How does a protein get a grip on a surface made largely of alanine, glycine and valine? These small residues offer little to wrap around, and when charged side chains surround them, a binder also has to compete with water for polar partners. That is the problem posed by this site on a bacterial RidA family protein, formed by helices and their neighbouring loops.

The target sequence: MVGEGRVLFVAGQIGWEPDGSWKKLDLVGQFGQALDNVVQVVRAAGGGPEHLASLTIYVTDIEAYRRDHRAVGAVYRAIMGKHFPAMALVAVSALVEPRALVEIQGYALL

The starting binder, a 112-residue nanobody: EVQLVESGGGLVQAGGSLRLSCVASGITSDDFIGAWYRQPPGNERDWVATIGNRGTAYADSVKGRFTVSRDNAKNTLYLQMNSLEPEDTATYYCWDFNYDIWGQGTLVTVSS

The two are predicted to dock like this:
């Protein structure tokens, strides 16, 4: 993907609610919430999901992702539509927040 | 309090059709995402279909036979199930992303 514009650096977002409380308990829900939190940062800067150029997705349980990857993908599509930035998803041994199952960081071009 | 109530389950012969409904109270229509899951007897809950404002998706086992839809005015999520097979026998649950809640389930039994 090649693009130009002002670069927005989106710090890693975990699957908590915007106020920091936890509603989402499993990977599918936390993934959707983390992705929506990324999109809301972009919206606050005047953009939308179509401005996301790159995402890196960290999960703590790769087997849960493999089991649920279609449901995760369905939530992705519900939030992002047909927009697919350059993406990677990888497993990590832990995230800083103990309850977090997923963290998403990215870049947008505005 | 947000609640989801499924209905429309029952006994149906293979090849038949059913339409499931999931009525929500207290849910707004902004940035809505909803899903259907099913739990076959003695098995884990499986994802069936998801619908949001920007897209829909289906499990491979139901593509072409099931259609998910939503009536925003009624806060109701539907699952139209056609060409039912005995393997579709399960308790069907609806799920709302924004509130991360589930309904009580509605049983679908498909006889051969």
């Amino acid at each position: 993907m090649v693009g130009e514009g002002r670069v927005l650096f989106v710090a890693g977002q975990i699957g908590w609610e915007p106020d920091g409380s936890w509603k989402k308990l499993d990977l599918v829900g936390q993934f959707g919430q983390a992705l929506d939190n990324v999109v809301q940062v972009v919206r606050a800067a005047g953009g939308g999901p179509e401005h996301l150029a790159s995402l890196t997705i960290y999960v703590t349980d790769i087997e849960a992702y493999r089991r649920d990857h279609r449901a995760v993908g369905a939530v992705y599509r519900a939030i992002m539509g047909k927009h697919f930035p350059a993406m990677a998803l990888v497993a990590v041994s832990a995230l800083v927040e103990p309850r977090a199952l997923v963290e998403i960081q990215g870049y947008a071009l505005l | 309090e947000v609640q989801l109530v499924e209905s429309g389950g029952g006994l149906v012969q293979a090849g038949g059709s059913l339409r499931l409904s999931c009525v929500a109270s207290g849910i707004t229509s902004d940035d809505f995402i909803g899903a259907w899951y099913r739990q076959p007897p003695g098995n884990e809950r499986d994802w069936v279909a998801t619908i949001g404002n920007r897209g829909t998706a289906y499990a491979d086992s139901v593509k072409g036979r099931f259609t998910v839809s939503r009536d925003n005015a009624k806060n109701t999520l539907y699952l139209q199930m056609n060409s039912l097979e005995p393997e579709d026998t399960a308790t069907y649950y609806c799920w709302d992303f924004n509130y991360d809640i589930w309904g009580q389930g509605t049983l679908v039994t498909v006889s051969s």

All the structures and binding outcomes here come from computation, not measurement. Numbering runs sequentially along each chain, without an antibody scheme.

At the start, the nanobody meets the target's helical stretch from R70 to I79 with I33 from CDR1 (its first binding loop), T50 and A57 from CDR2, W95 from CDR3, and framework residues W47 and D60. Further along CDR3, F97 and D100 reach the target loop around K24. Each step mutates the best design so far, the incumbent, and is compared with it.

Step 1. Give me a call on Y99D in CDR3: keep, cut, or indifferent?

Result: Keep; predicted binding improves. The tyrosine only grazes target K23, whereas the aspartate forms a salt bridge with it. Trading a marginal contact for a pair of opposite charges probably explains the gain, and Y99D joins the incumbent.

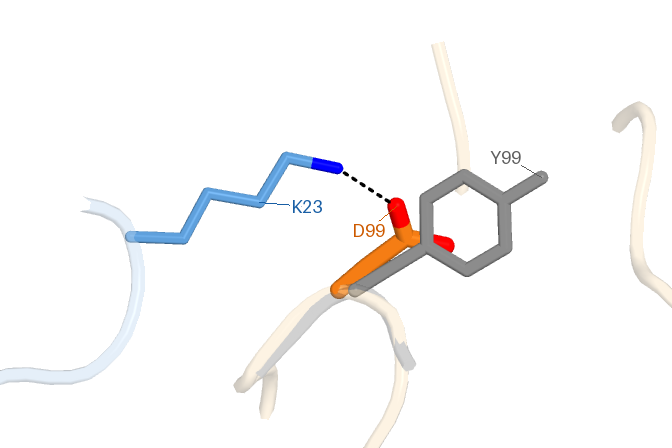
Y99D beside target K23, with the old side chain in gray, the new one in orange and the target in blue. Throughout, dashed lines are the polar contacts of just the one model drawn; a bond that most other predictions lack is treated as absent in the text.

Step 2. True or false: relative to the incumbent, S29L + R54G would favor binding?

Result: False; the pair is predicted to disfavor binding strongly. S29 in CDR1 has no lasting target contact. R54 in CDR2 lies against target P49, I79 and M80 and shares a backbone hydrogen bond with A78, although it sits near the similarly positive R43. The variant cannot be placed reliably on the target, and neither mutation can be blamed alone.

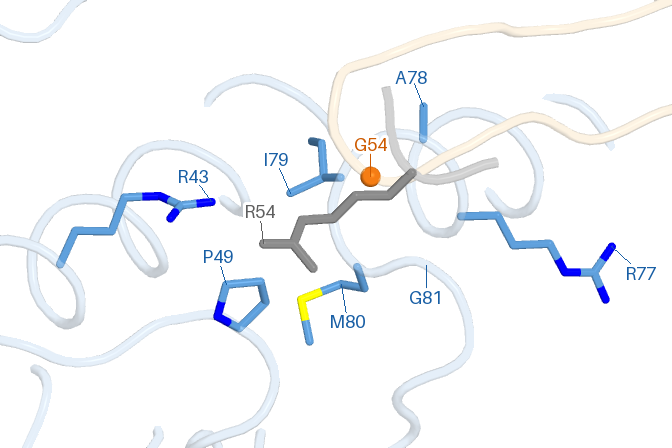
R54G with target R43, P49 and R77 through G81.

Step 3. Evaluate T50A in CDR2: better binder, worse binder, or equivalent?

Result: A far worse binder, by prediction. T50 rests on target A74, and with alanine no dependable binding arrangement emerges. Losing the threonine's methyl and hydroxyl may leave a gap that the small target residue cannot fill.

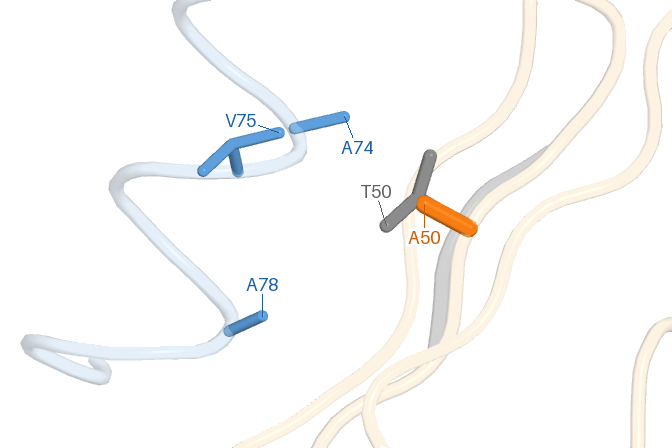
T50A with target A74, V75 and A78.

Step 4. Relative to the incumbent, is the I33V variant a tighter or a looser binder?

Result: Much looser, as modelled. I33 in CDR1 touches target A78 and I79, while valine, a carbon shorter, reaches only A78. Both side chains are branched and hydrophobic, so the reach to I79 appears to be what matters.

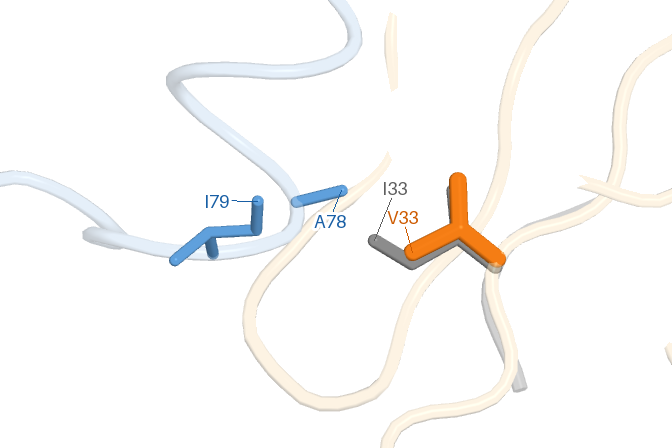
I33V with target A78 and I79.

Step 5. What is your call on G52W + R54A, both in CDR2: keep, cut, or indifferent?

Result: Cut; predicted binding worsens sharply. G52 only brushes target A78, and tryptophan may not fit there. Alanine also removes the long side chain lying against target P49, I79 and M80. The modelled complex is too uncertain to separate these possibilities.

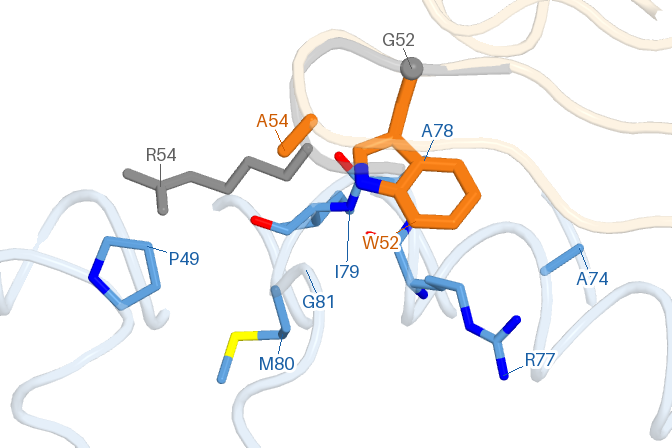
G52W + R54A overlaid on the incumbent's pose, with target P49, A74 and R77 through G81.

Step 6. True or false: R54K + D100E would bind the target better than the incumbent does?

Result: False; binding is expected to be far weaker. Both mutations preserve charge but change shape, one where CDR2 meets target P49, I79 and M80, the other where CDR3 leans on target K24. The variant has no trustworthy bound position, which suggests that charge alone is insufficient at one or both places.

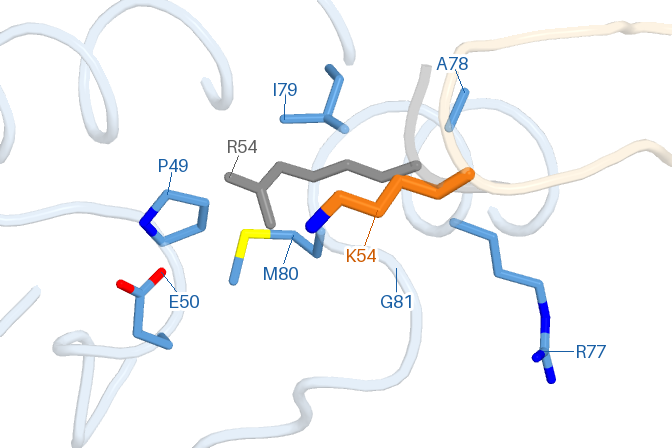
R54K with target P49, E50 and R77 through G81.

Step 7. Evaluate D100Q: better binder, worse binder, or equivalent?

Result: A much worse predicted binder. D100 sits against target K24, and glutamine both lengthens the side chain and removes its negative charge. No clear complex results, but a short acid plausibly suits this lysine-bearing loop better.

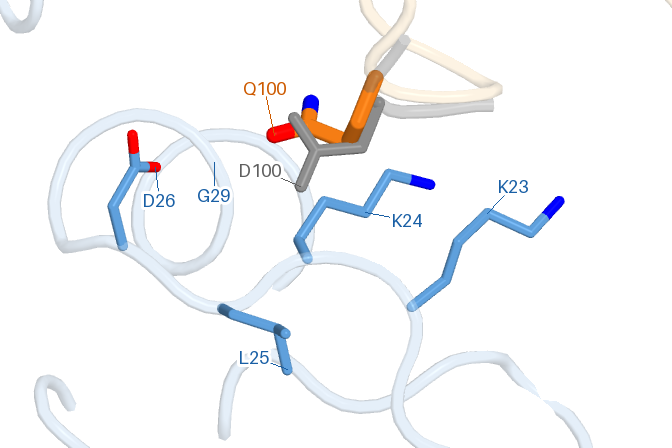
D100Q with target K23, K24, L25, D26 and G29.

Step 8. Is the N53L variant a tighter or a looser binder than the incumbent?

Result: Far looser in the prediction. N53 in CDR2 makes only glancing contact with target A78, yet the leucine variant finds no convincing placement. The contacts do not explain so large a loss.

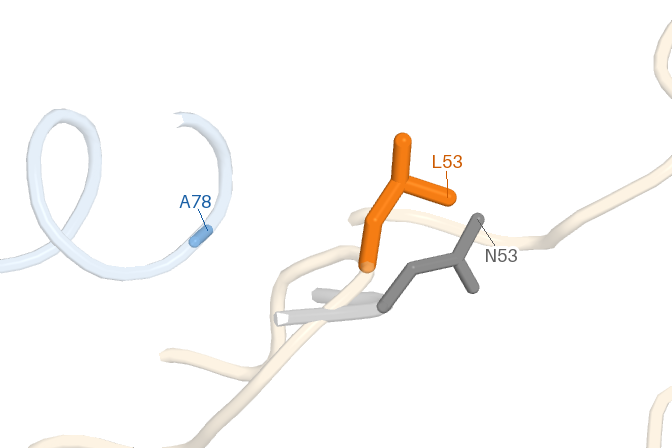
N53L overlaid on the incumbent's pose, with target A78.

Step 9. Give me a call on G55Y in CDR2: keep, cut, or indifferent?

Result: Cut; computed binding falls steeply. G55 skims target R77 and A78, and with tyrosine the binding geometry becomes uncertain. Glycine allows close approach and unusual backbone turns, and an aromatic ring could interfere with either.

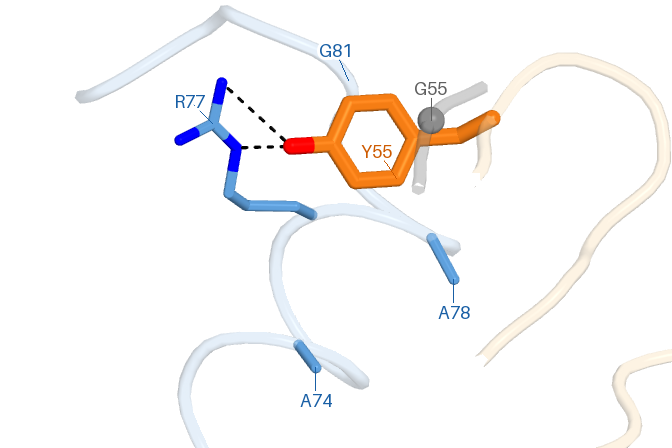
G55Y with target A74, R77, A78 and G81.

Step 10. True or false: relative to the incumbent, G55F would favor binding?

Result: False; it is predicted to disfavor binding heavily. Phenylalanine also replaces the light contact with target R77 and A78 with no reliable arrangement. It lacks tyrosine's hydroxyl, so the shared problem is more likely bulk or the loss of glycine's flexibility.

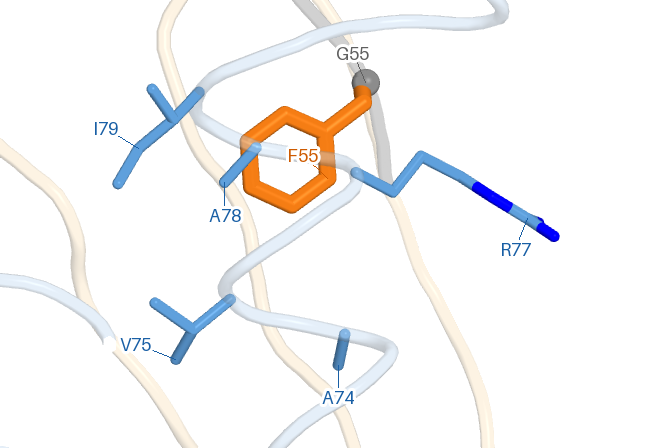
G55F overlaid on the incumbent's pose, with target A74, V75, R77, A78 and I79.

Step 11. Evaluate A57F in CDR2: better binder, worse binder, or equivalent?

Result: A far worse binder, as computed. The methyl of A57 meets target A74, which the binder's W47 and T50 also touch. The variant has no well-defined fit, perhaps because this crowded spot cannot take another ring.

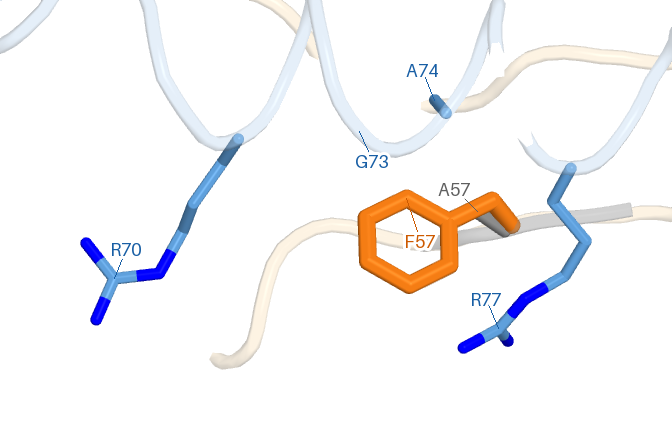
A57F overlaid on the incumbent's pose, with target R70, G73, A74 and R77.

Step 12. Compared with the incumbent, is G55M + D100W tighter or looser?

Result: Much looser, by prediction. Methionine replaces the glycine beside target R77 and A78, tryptophan replaces the acid against target K24, and the complex is left unresolved. Their effects cannot be separated, though each position has already proved sensitive to a larger residue.

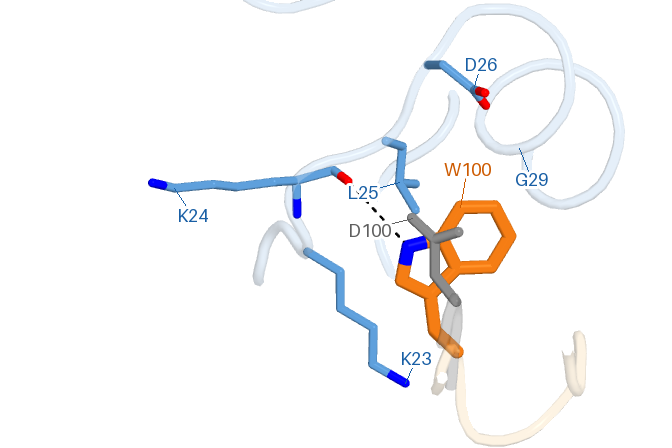
D100W with target K23, K24, L25, D26 and G29.

Step 13. Your call on G34N + R54G: keep, cut, or indifferent?

Result: Cut; predicted binding worsens. Position 34 in CDR1 makes no persistent target contact before or after. G54 retains the backbone hydrogen bond to target A78 and escapes the like charge of R43, but gives up contact with P49, I79 and M80. That loss may be the cost, although G34N could act within the nanobody itself.

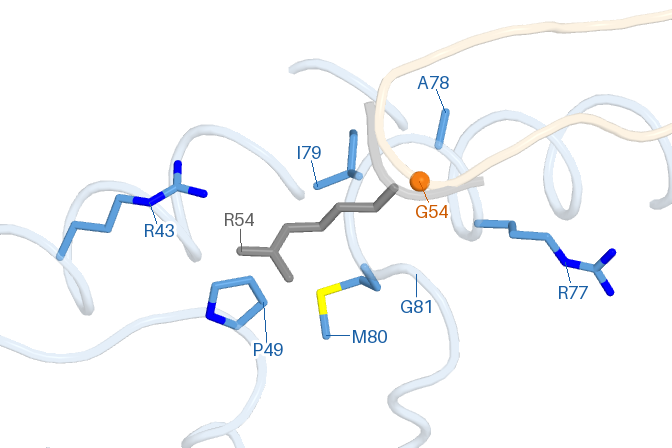
R54G with target R43, P49 and R77 through G81.

Step 14. True or false: relative to the incumbent, A57S + N98R would favor binding?

Result: True; modelled binding improves. In CDR3, R98 keeps the backbone hydrogen bond that asparagine makes to target K24 and adds a salt bridge to target D36. In CDR2, serine stays against target A74. Elsewhere, binder W95 gains contact with target G29, while binder R54 loses its hydrogen bond to A78 and its contact with M80.

The new salt bridge is a plausible contributor, but neither mutation is tested alone. Both join Y99D in the incumbent.

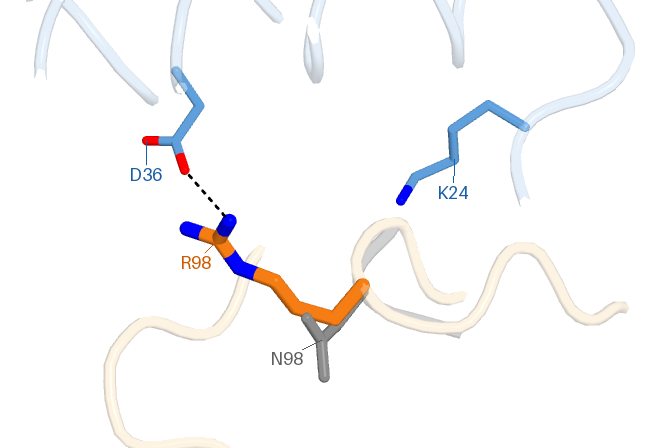
N98R with target K24 and D36.

Step 15. Evaluate F97I in CDR3: better binder, worse binder, or equivalent?

Result: A much worse binder in the prediction. F97 spreads across target K24, G29, G32 and Q33 and makes a backbone hydrogen bond to K24. Isoleucine is also hydrophobic, yet yields no credible complex. A flat ring probably suits a helix face where glycines leave the backbone exposed.

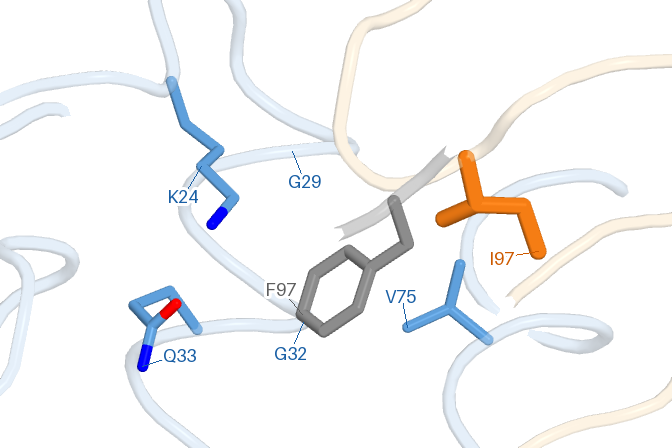
F97I with target K24, G29, G32, Q33 and V75.

Step 16. Relative to the incumbent, is R54K alone a tighter or a looser binder?

Result: Neither; predicted affinity is about the same. Arginine sits near the positive target R43, whereas lysine settles against target M80 and G81 without a clear benefit. The incumbent keeps R54. This casts suspicion on D100E in step 6, though the surrounding design has since changed.

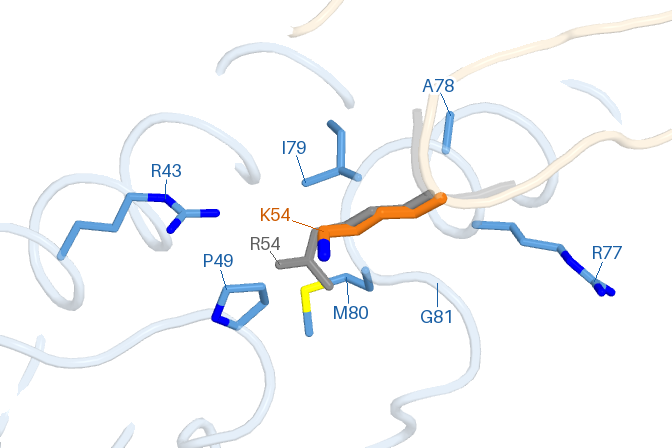
R54K with target R43, P49 and R77 through G81.

Step 17. Give me a call on T50I + W95Y: keep, cut, or indifferent?

Result: Cut; computed binding is far worse. I50 still touches target A74, but Y95 loses tryptophan's contacts with target G29 and V75 and only grazes K24. Binder I33 also parts from target A78, F97 from Q33, and D99 from its salt bridge with K23.

Binder R54 gains a salt bridge to target E50 and recovers its A78 and M80 contacts, which is not enough. The smaller ring may let the interface shift, but T50I could contribute too.

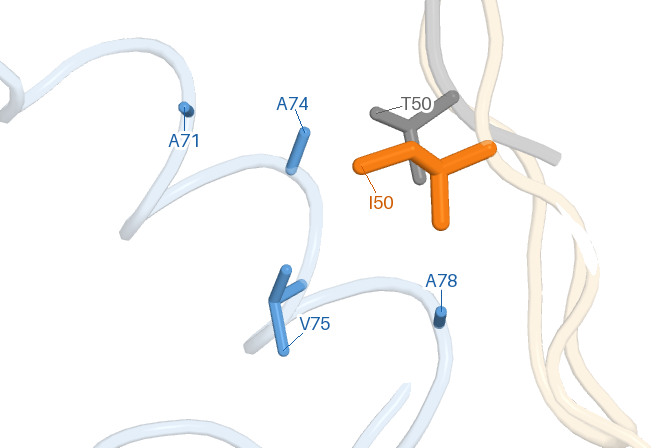
T50I with target A71, A74, V75 and A78.

Step 18. True or false: G52R + F97S would improve on the incumbent's binding?

Result: False; a large loss is predicted. Arginine adds bulk and charge where CDR2 just reaches target A78, and serine removes the CDR3 ring covering target K24, G29, G32 and Q33. The variant's placement is uncertain, as with F97I, but G52R may share responsibility.

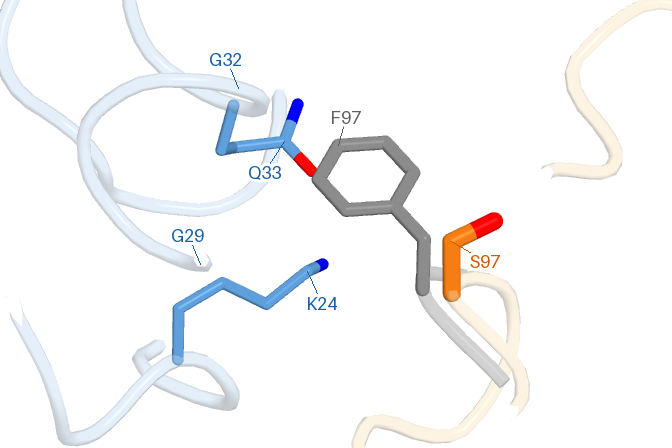
F97S overlaid on the incumbent's pose, with target K24, G29, G32 and Q33.

Step 19. Evaluate R98N + D100G, both in CDR3: better binder, worse binder, or equivalent?

Result: A worse predicted binder. N98 preserves the backbone hydrogen bond to target K24 but loses the salt bridge to D36. D100 rests on target K24 and, in this incumbent, hydrogen bonds to the L25 backbone, whereas glycine merely brushes K23 and K24. Either loss could account for the decline.

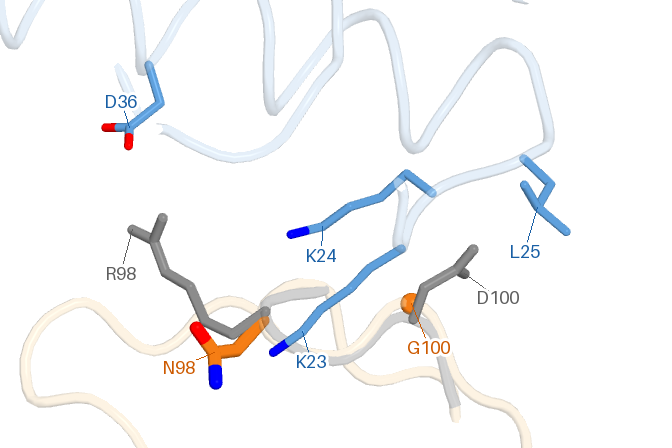
R98N + D100G with target K23, K24, L25 and D36.

The best design overall is the one from step 14, carrying A57S + N98R + Y99D. It is predicted to bind far better than the starting nanobody, and its interface is modelled with confidence.

Its sequence: EVQLVESGGGLVQAGGSLRLSCVASGITSDDFIGAWYRQPPGNERDWVATIGNRGTSYADSVKGRFTVSRDNAKNTLYLQMNSLEPEDTATYYCWDFRDDIWGQGTLVTVSS

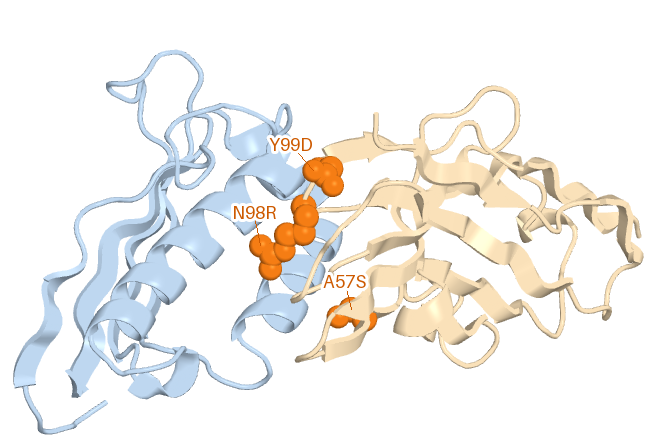
The whole final complex, with the target in pale blue, the binder in pale orange and the side chains of S57, R98 and D99 as orange spheres.

So what does this target want? The predictions favor closely fitted side chains over its small helical residues: a flat aromatic at binder position 97 against target G29 and G32, isoleucine at 33 to reach I79, and threonine at 50 with a small residue at 57 against A74. Tryptophan at 95, spanning target G29 and V75, also looks worth keeping, though it is only changed as part of a pair.

Around that patch, they favor matched charges: aspartate at binder position 99 for target K23, aspartate at 100 beside K24, and probably arginine at 98 for D36. Framework W47 against target R70, A71 and A74, and the salt bridge from D60 to R70, persist but go untested. Binder position 54 accepts arginine or lysine in the best design, where like charges remain between binder R54 and target R43, and between binder D31 and target D36.

The predictions argue against trimming the binder's side chains at 33 and 50, removing the ring at 97, placing aromatics at 55 or 57, or putting leucine at 53. They favor preserving the snug central fit while giving the surrounding target charges oppositely charged partners.